Editing a nanobody against a PABC domain-containing protein

The target is a PABC domain-containing protein from Arcella intermedia, possibly just one domain of it. The binder is a nanobody of 125 residues.

Target sequence: MIYAGAVPFTKEALLKVPPVERRQMIGEVLYPMVQQINPELAGKITGMILEVDLELLLEVVYNKERRDQMVAEALQVLRDFLSKK

Starting design: QVQLVESGGGSVQAGGSLRLSCAASGKTSSIVAMGWFRQAPGKEREGVAALYKYVDVTYYADSVKGRFTVSLDNAKNTVYLQMNSLKPEDTALYYCAAARTFGRNGLRPSSYDYWGQGTQVTVSA

Folding the sequences together gives this model.
């Protein structure tokens, strides 16, 4: 079970946290995970992923296969943005 | 749950213009991408144009590049499709779609979770 301070990373507990604070808590957990996959673009990828629903965010936090898939998908969108073609 | 409602379809002569609108309601904060698809009789549904809400990226089918423009008004949760220089080949039922996550290709129907009922566009010669 992942915690931020005393808050367990469950849908029920995280929904009780104000949205700005919730985003920060999830981002702090998610960023090092994304960094291990793509160090150069981890910040931008994490920022994109943080926009999806909490249910999907928890899947990404707890399931490596789903995390790898969403990171790859977000990276492709980001590459398209950076190419400007 | 998200609901999508299209409007702005109609009949127009070749060379004319139409602007489609798609208003999203419900849990719209869950949407990361929106797009337009179309289906002509006897053909498969195809991607026309799409954008991502949080990244300035747009996709267009080759057949519409330079003629169609997709845009988003975040305050109204409404996506638009400006269609210029319309051709008879553009005749189709046009669908608005929205996705909760990133797909591998913004113009693939399988990447989209929510769909509107469609609005008819008819372009006469």
């Amino acid at each position: 079970m992942i915690y931020a301070g005393a808050v367990p990373f469950t849908k029920e507990a995280l929904l009780k946290v104000p949205p700005v604070e919730r985003r920060q808590m999830i981002g702090e957990v998610l960023y090092p995970m994304v960094q291990q996959i793509n160090p150069e673009l981890a910040g931008k990828i994490t920022g994109m992923i943080l926009e999806v629903d909490l249910e999907l965010l928890l899947e990404v936090v707890y399931n490596k296969e789903r995390r790898d898939q969403m990171v790859a998908e977000a990276l492709q969108v980001l590459r398209d943005f950076l190419s400007k073609k | 749950q998200v609901q999508l409602v299209e409007s702005g379809g109609g009949s127009v002569q070749a060379g004319g213009s139409l602007r489609l609108s798609c208003a999203a309601s419900g849990k719209t904060s869950s949407i990361v991408a929106m797009g337009w698809f179309r289906q002509a009789p006897g053909k498969e549904r195809e991607g026309v144009a799409a954008l991502y809400k949080y990244v300035d990226v747009t996709y267009y089918a080759d057949s519409v590049k330079g003629r169609f423009t997709v845009s988003l008004d975040n305050a109204k949760n409404t996506v638009y499709l400006q269609m210029n220089s319309l051709k008879p080949e553009d005749t189709a039922l046009y669908y608005c779609a929205a996705a909760r996550t990133f797909g591998r290709n913004g113009l693939r129907p399988s990447s989209y979770d929510y769909w509107g009922q469609g609005t008819q566009v008819t372009v006469s010669a």

The structures and all effects on binding described here are computed predictions, not measurements. Residues are numbered sequentially along each chain, not by an antibody scheme.

The starting design sits on a largely helical surface. In CDR1, K27 forms a salt bridge with the target's loop residue D53, and V32 rests against target E51 and V52. In CDR2, Y52 meets target V77, Y54 lies along target E51, and V55 nestles against target M48, V77 and F81. Binder D56 and V57 also touch F81, while V57 and Y59 lean on target D80, with Y59 hydrogen bonding to it. From CDR3, F102 covers target M48, E73, A74 and V77.

Each mutant is made from, and compared with, the best design so far, called the reference. Edits always refer to binder residues.

1. What happens when Y54R and D56G in CDR2 are combined with T101G in CDR3? Result: predicted binding is greatly reduced. In the reference, Y54 lies against target E51, D56 touches target F81, and T101 grazes target L56, M70 and E73. The mutant cannot be placed reliably on the target. The glycines remove side chains and may loosen both loops, but no single edit can be blamed.

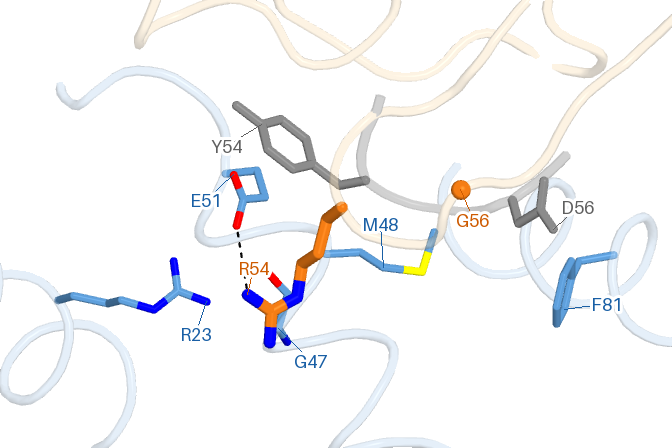
Y54R and D56G near target M48, E51 and F81, with old side chains in gray, new ones in orange and target residues in blue. Throughout, dashed lines are the polar contacts of just the one model drawn; the text follows the consensus of the predictions, so the two can differ.

2. How does the design respond to V32A in CDR1 with R100K and T101D in CDR3? Result: it is expected to be a much weaker binder, and its position on the target becomes uncertain. Alanine shortens the side chain that meets target E51 and V52. Lysine keeps the charge of R100, which brushes target V52, D53 and L56, while aspartate brings a negative charge near target E73. Their separate effects are unknown.

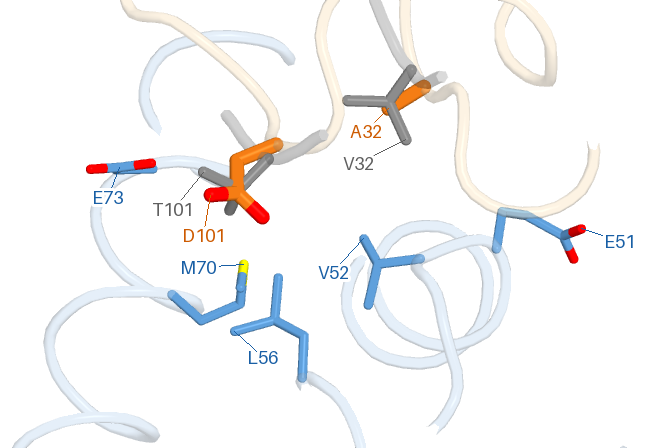
T101D and V32A with target E51, V52, L56, M70 and E73.

3. What does R104H do in CDR3? Result: predicted binding is essentially unchanged. The arginine only skims target E73 and Q76, and the histidine makes no lasting contact. A long, charged side chain at this edge seems to add little. The starting design remains the reference.

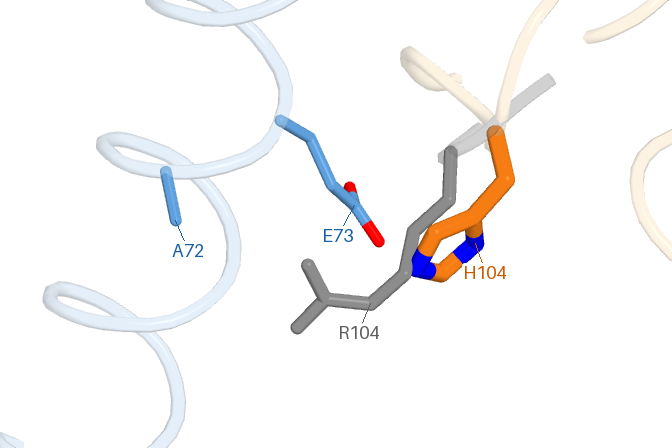
R104H beside target A72 and E73.

4. What comes of R100P, also in CDR3? Result: the edit is predicted to weaken binding. Proline keeps the arginine's faint contact with target V52 and L56 but no longer reaches D53. Elsewhere, binder D56 gains a salt bridge and a backbone hydrogen bond with target K84. These gains may not make up for removing a positive charge near an acidic loop residue.

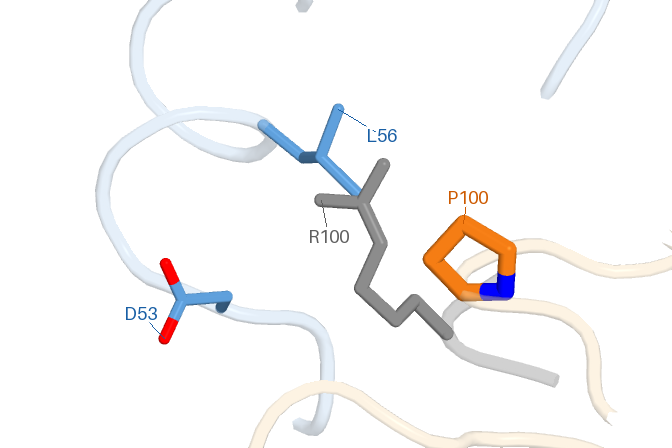
R100P with target D53 and L56.

5. How does V32A fare by itself? Result: it is predicted to be strongly deleterious. Valine's branched side chain rests against target E51 and V52, and with only a methyl group here, no dependable binding arrangement emerges. Nonpolar bulk probably helps seat CDR1. This edit is enough to account for a loss like that of mutant 2, though it does not clear the other edits made there.

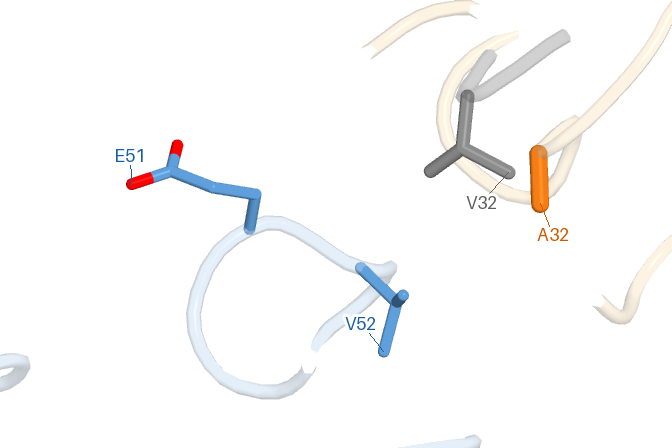
V32A next to target E51 and V52.

6. What is the effect of R100S? Result: the mutant is predicted to bind far more weakly. The arginine's light contacts with target V52, D53 and L56 give way to a complex that cannot be modelled with confidence. Like proline, serine lacks the reach and charge to complement D53. The contacts do not explain why serine costs more.

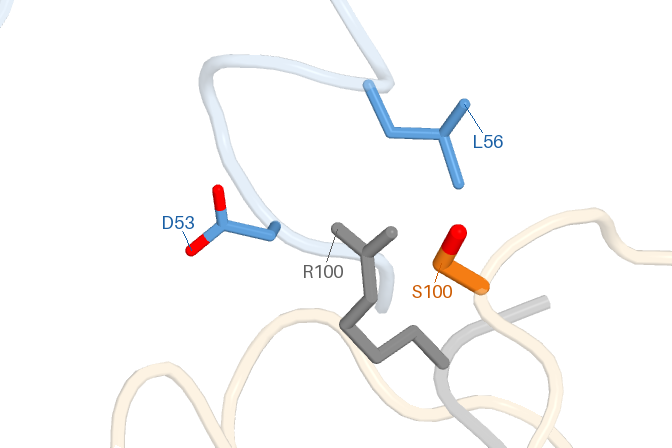
R100S with target D53 and L56.

7. What follows from Y59K in CDR2? Result: the edit is predicted to be about neutral. Lysine still leans on target D80 and replaces the tyrosine's hydrogen bond with a salt bridge, and the backbone of binder G103 gains a hydrogen bond to target E73. However, binder V55 loses its packing with target V77 and F81, and binder D56 slips off F81. The polar gains and packing losses may cancel, and the edit is not kept.

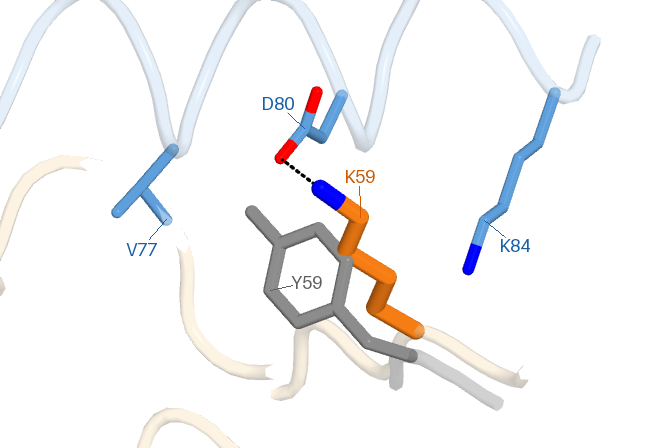
Y59K near target V77, D80 and K84.

8. How does V55D in CDR2 turn out? Result: predicted binding is sharply reduced. The valine occupies a hydrophobic patch formed by target M48, V77 and F81, whereas the aspartate mutant finds no convincing fit. Burying a carboxylate among such residues would strip away its water while offering little in return.

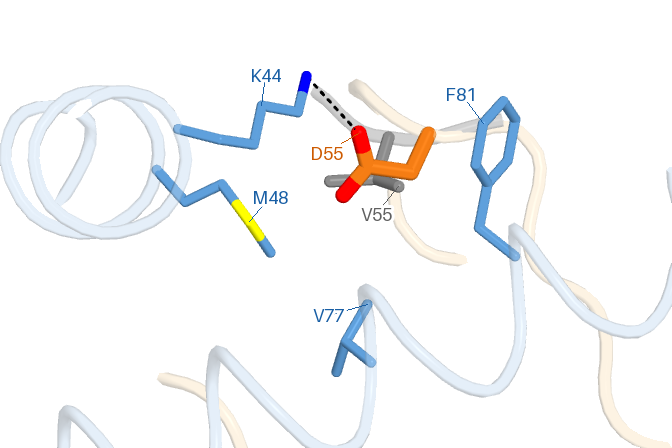
V55D among target K44, M48, V77 and F81.

9. What about R104K in CDR3? Result: predicted binding stays about the same. Arginine skims target E73 and Q76, and lysine only Q76. Binder R100 picks up a salt bridge with target D53, without a clear overall benefit. Position 104 again looks tolerant, and the starting design is still the reference.

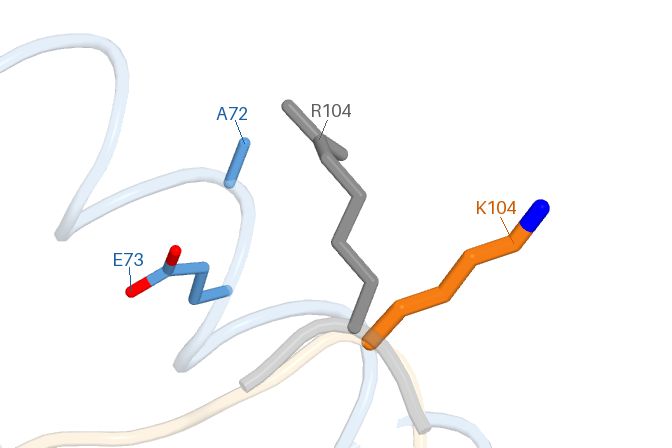
R104K beside target A72 and E73.

10. What does F102Y do in CDR3? Result: it is predicted to strengthen binding. The ring keeps its contacts with target M48, E73, A74 and V77 and now reaches target V52, while the added hydroxyl hydrogen bonds to the backbone of M48. Binder R100 also forms a salt bridge with target D53. Tyrosine probably suits this site because it preserves the aromatic packing and finds a partner for its polar tip. This mutant becomes the reference.

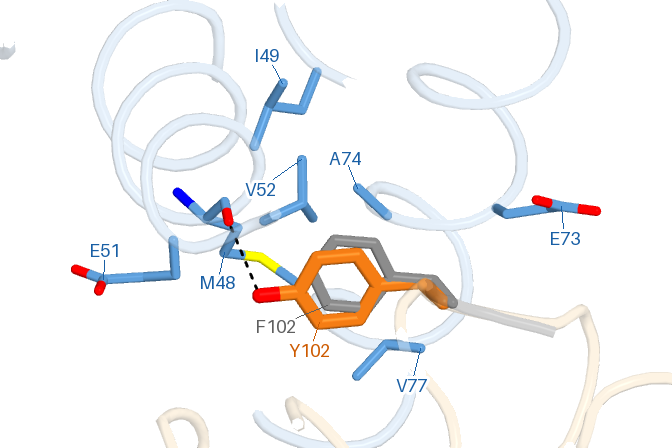
F102Y surrounded by target M48, I49, E51, V52, E73, A74 and V77.

11. How does the design take V55A in CDR2? Result: a much weaker binder is expected. Alanine loses the valine's contact with target M48 and scarcely reaches target V77 and F81. Binder D56 and V57 also come away from target F81 and D80, respectively, although binder S30 settles against target D53. Taken with V55D, this suggests that the patch needs a side chain that is both nonpolar and large enough to fill it.

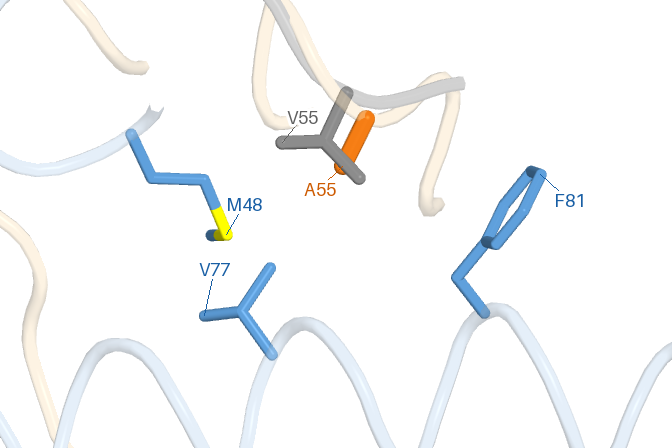
V55A facing target M48, V77 and F81.

12. What happens with V32I in CDR1? Result: predicted binding is improved. Isoleucine rests against target E51 and V52, just as valine does, while binder Y102 loses its packing with V52. No new partner explains the gain, but the extra carbon may fill the space more snugly, consistent with the predicted loss for alanine. The reference now carries V32I and F102Y.

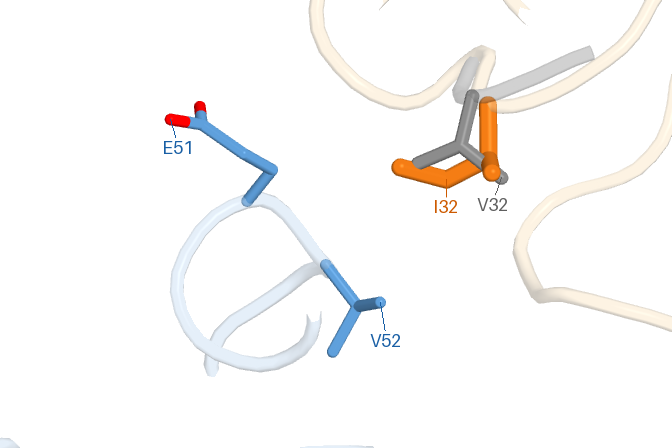
V32I next to target E51 and V52.

13. What results from S30P in CDR1 together with Y52R and Y59F in CDR2? Result: the combination is predicted to weaken binding greatly, leaving no trustworthy placement on the target. Proline constrains the backbone where S30 grazes target D53. Arginine puts a charge where Y52 meets the nonpolar target V77, and phenylalanine lacks the hydroxyl that lets Y59 hydrogen bond to target D80. Any of these could contribute.

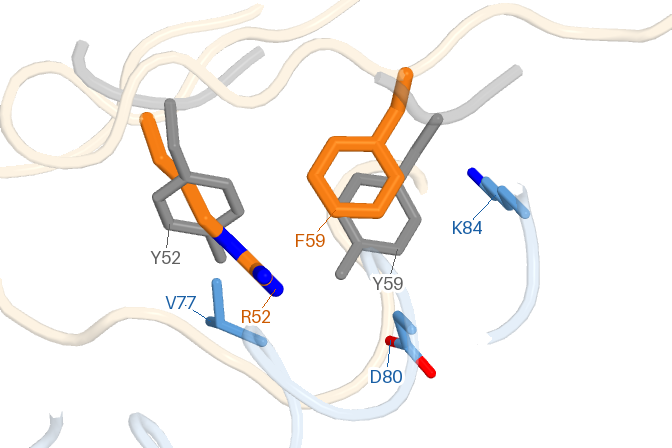
Y59F and Y52R near target V77, D80 and K84.

14. How do D56V and T58W in CDR2 perform alongside R104H in CDR3? Result: the mutant is predicted to bind more weakly. Valine touches target F81 as the aspartate does. T58 has no regular partner, and the bulky tryptophan only brushes target K84. R104, which lies against target E73 in this reference, becomes a histidine that skims E73 and Q76. These modest shifts do not clearly explain the loss.

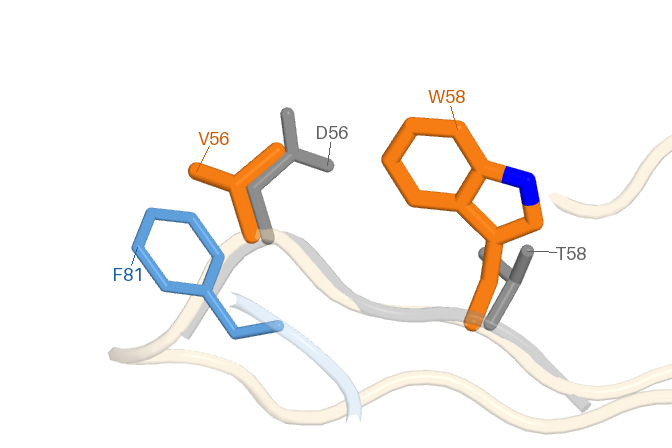
D56V and T58W with target F81.

15. What does R104H do alone in the present reference? Result: predicted binding is about unchanged. Packing against target E73 fades to light contact with E73 and Q76. Binder Y102 regains target V52, while binder R100 loses a salt bridge that it makes with target E55 in this reference. The edit is not kept, and its neutrality points to D56V, T58W or the combination as the trouble in mutant 14.

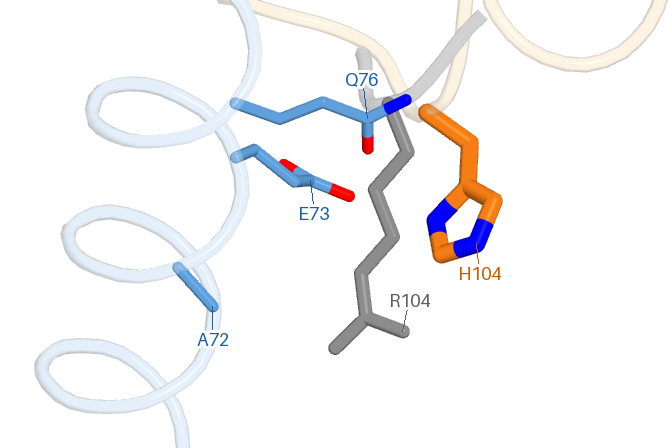
R104H beside target A72, E73 and Q76.

16. What comes of S30R in CDR1 with Y52H and Y54R in CDR2? Result: together they are predicted to be highly deleterious. Where serine grazes target D53, R30 lies against target V52 and D53 and hydrogen bonds to the backbone of target E51. H52 keeps the contact with target V77, R54 adds a salt bridge to its packing on E51, and binder Y102 regains V52. Yet the salt bridges from binder K27 to target D53 and from binder R100 to target E55 both disappear. The added arginines may compete with existing positive charges for this acidic stretch, though no edit is isolated.

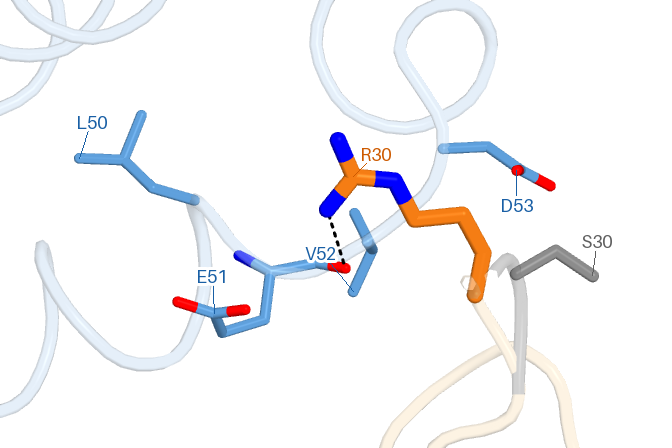
S30R along target L50, E51, V52 and D53.

17. What is the effect of M34L in CDR1 with A99G and R108S in CDR3? Result: the mutant is expected to be a stronger binder. None of these positions keeps up a contact with the target, before or after. Elsewhere, binder T101 now rests against target M70. The edits may act indirectly by adjusting how the loops sit, but the credit cannot be divided among them. This mutant becomes the reference.

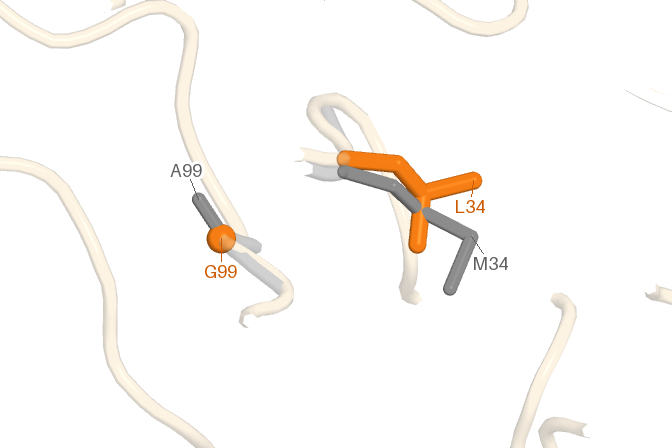
M34L and A99G, with no target residue close enough to be drawn.

The best design overall is mutant 17, which carries V32I, M34L, A99G, F102Y and R108S. It is predicted to bind much more tightly than the starting design, and its interface is modelled with confidence.

Final design: QVQLVESGGGSVQAGGSLRLSCAASGKTSSIIALGWFRQAPGKEREGVAALYKYVDVTYYADSVKGRFTVSLDNAKNTVYLQMNSLKPEDTALYYCAAGRTYGRNGLSPSSYDYWGQGTQVTVSA

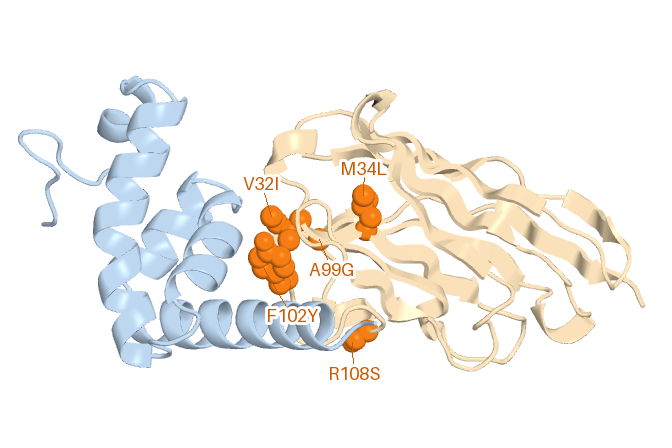
The whole final complex, with the target in pale blue, the binder in pale orange and side chains that differ from the start as orange spheres.

What does this target want from a binder? The predictions favor well-fitted packing on its hydrophobic surface: valine at binder position 55 against target M48, V77 and F81, and isoleucine at 32 against target E51 and V52. At 102 they favor tyrosine, whose ring covers target M48, E73, A74 and V77 while its hydroxyl bonds to the M48 backbone.

Around this core, the favored design keeps R100 and K27 paired with target D53. Y52, Y54, D56 and V57 complete the CDR2 surface, although none was varied alone. Position 59 accepts tyrosine or lysine opposite target D80, and 104 tolerates arginine, lysine or histidine. The joint edits at 34, 99 and 108 suggest that positions outside the interface also matter.

The predictions argue against shrinking 32 or 55 to alanine, putting aspartate into the hydrophobic patch, and replacing R100 with serine or proline. They also caution against trusting a new salt bridge on its own, since several mutants gain one with no improvement in predicted binding.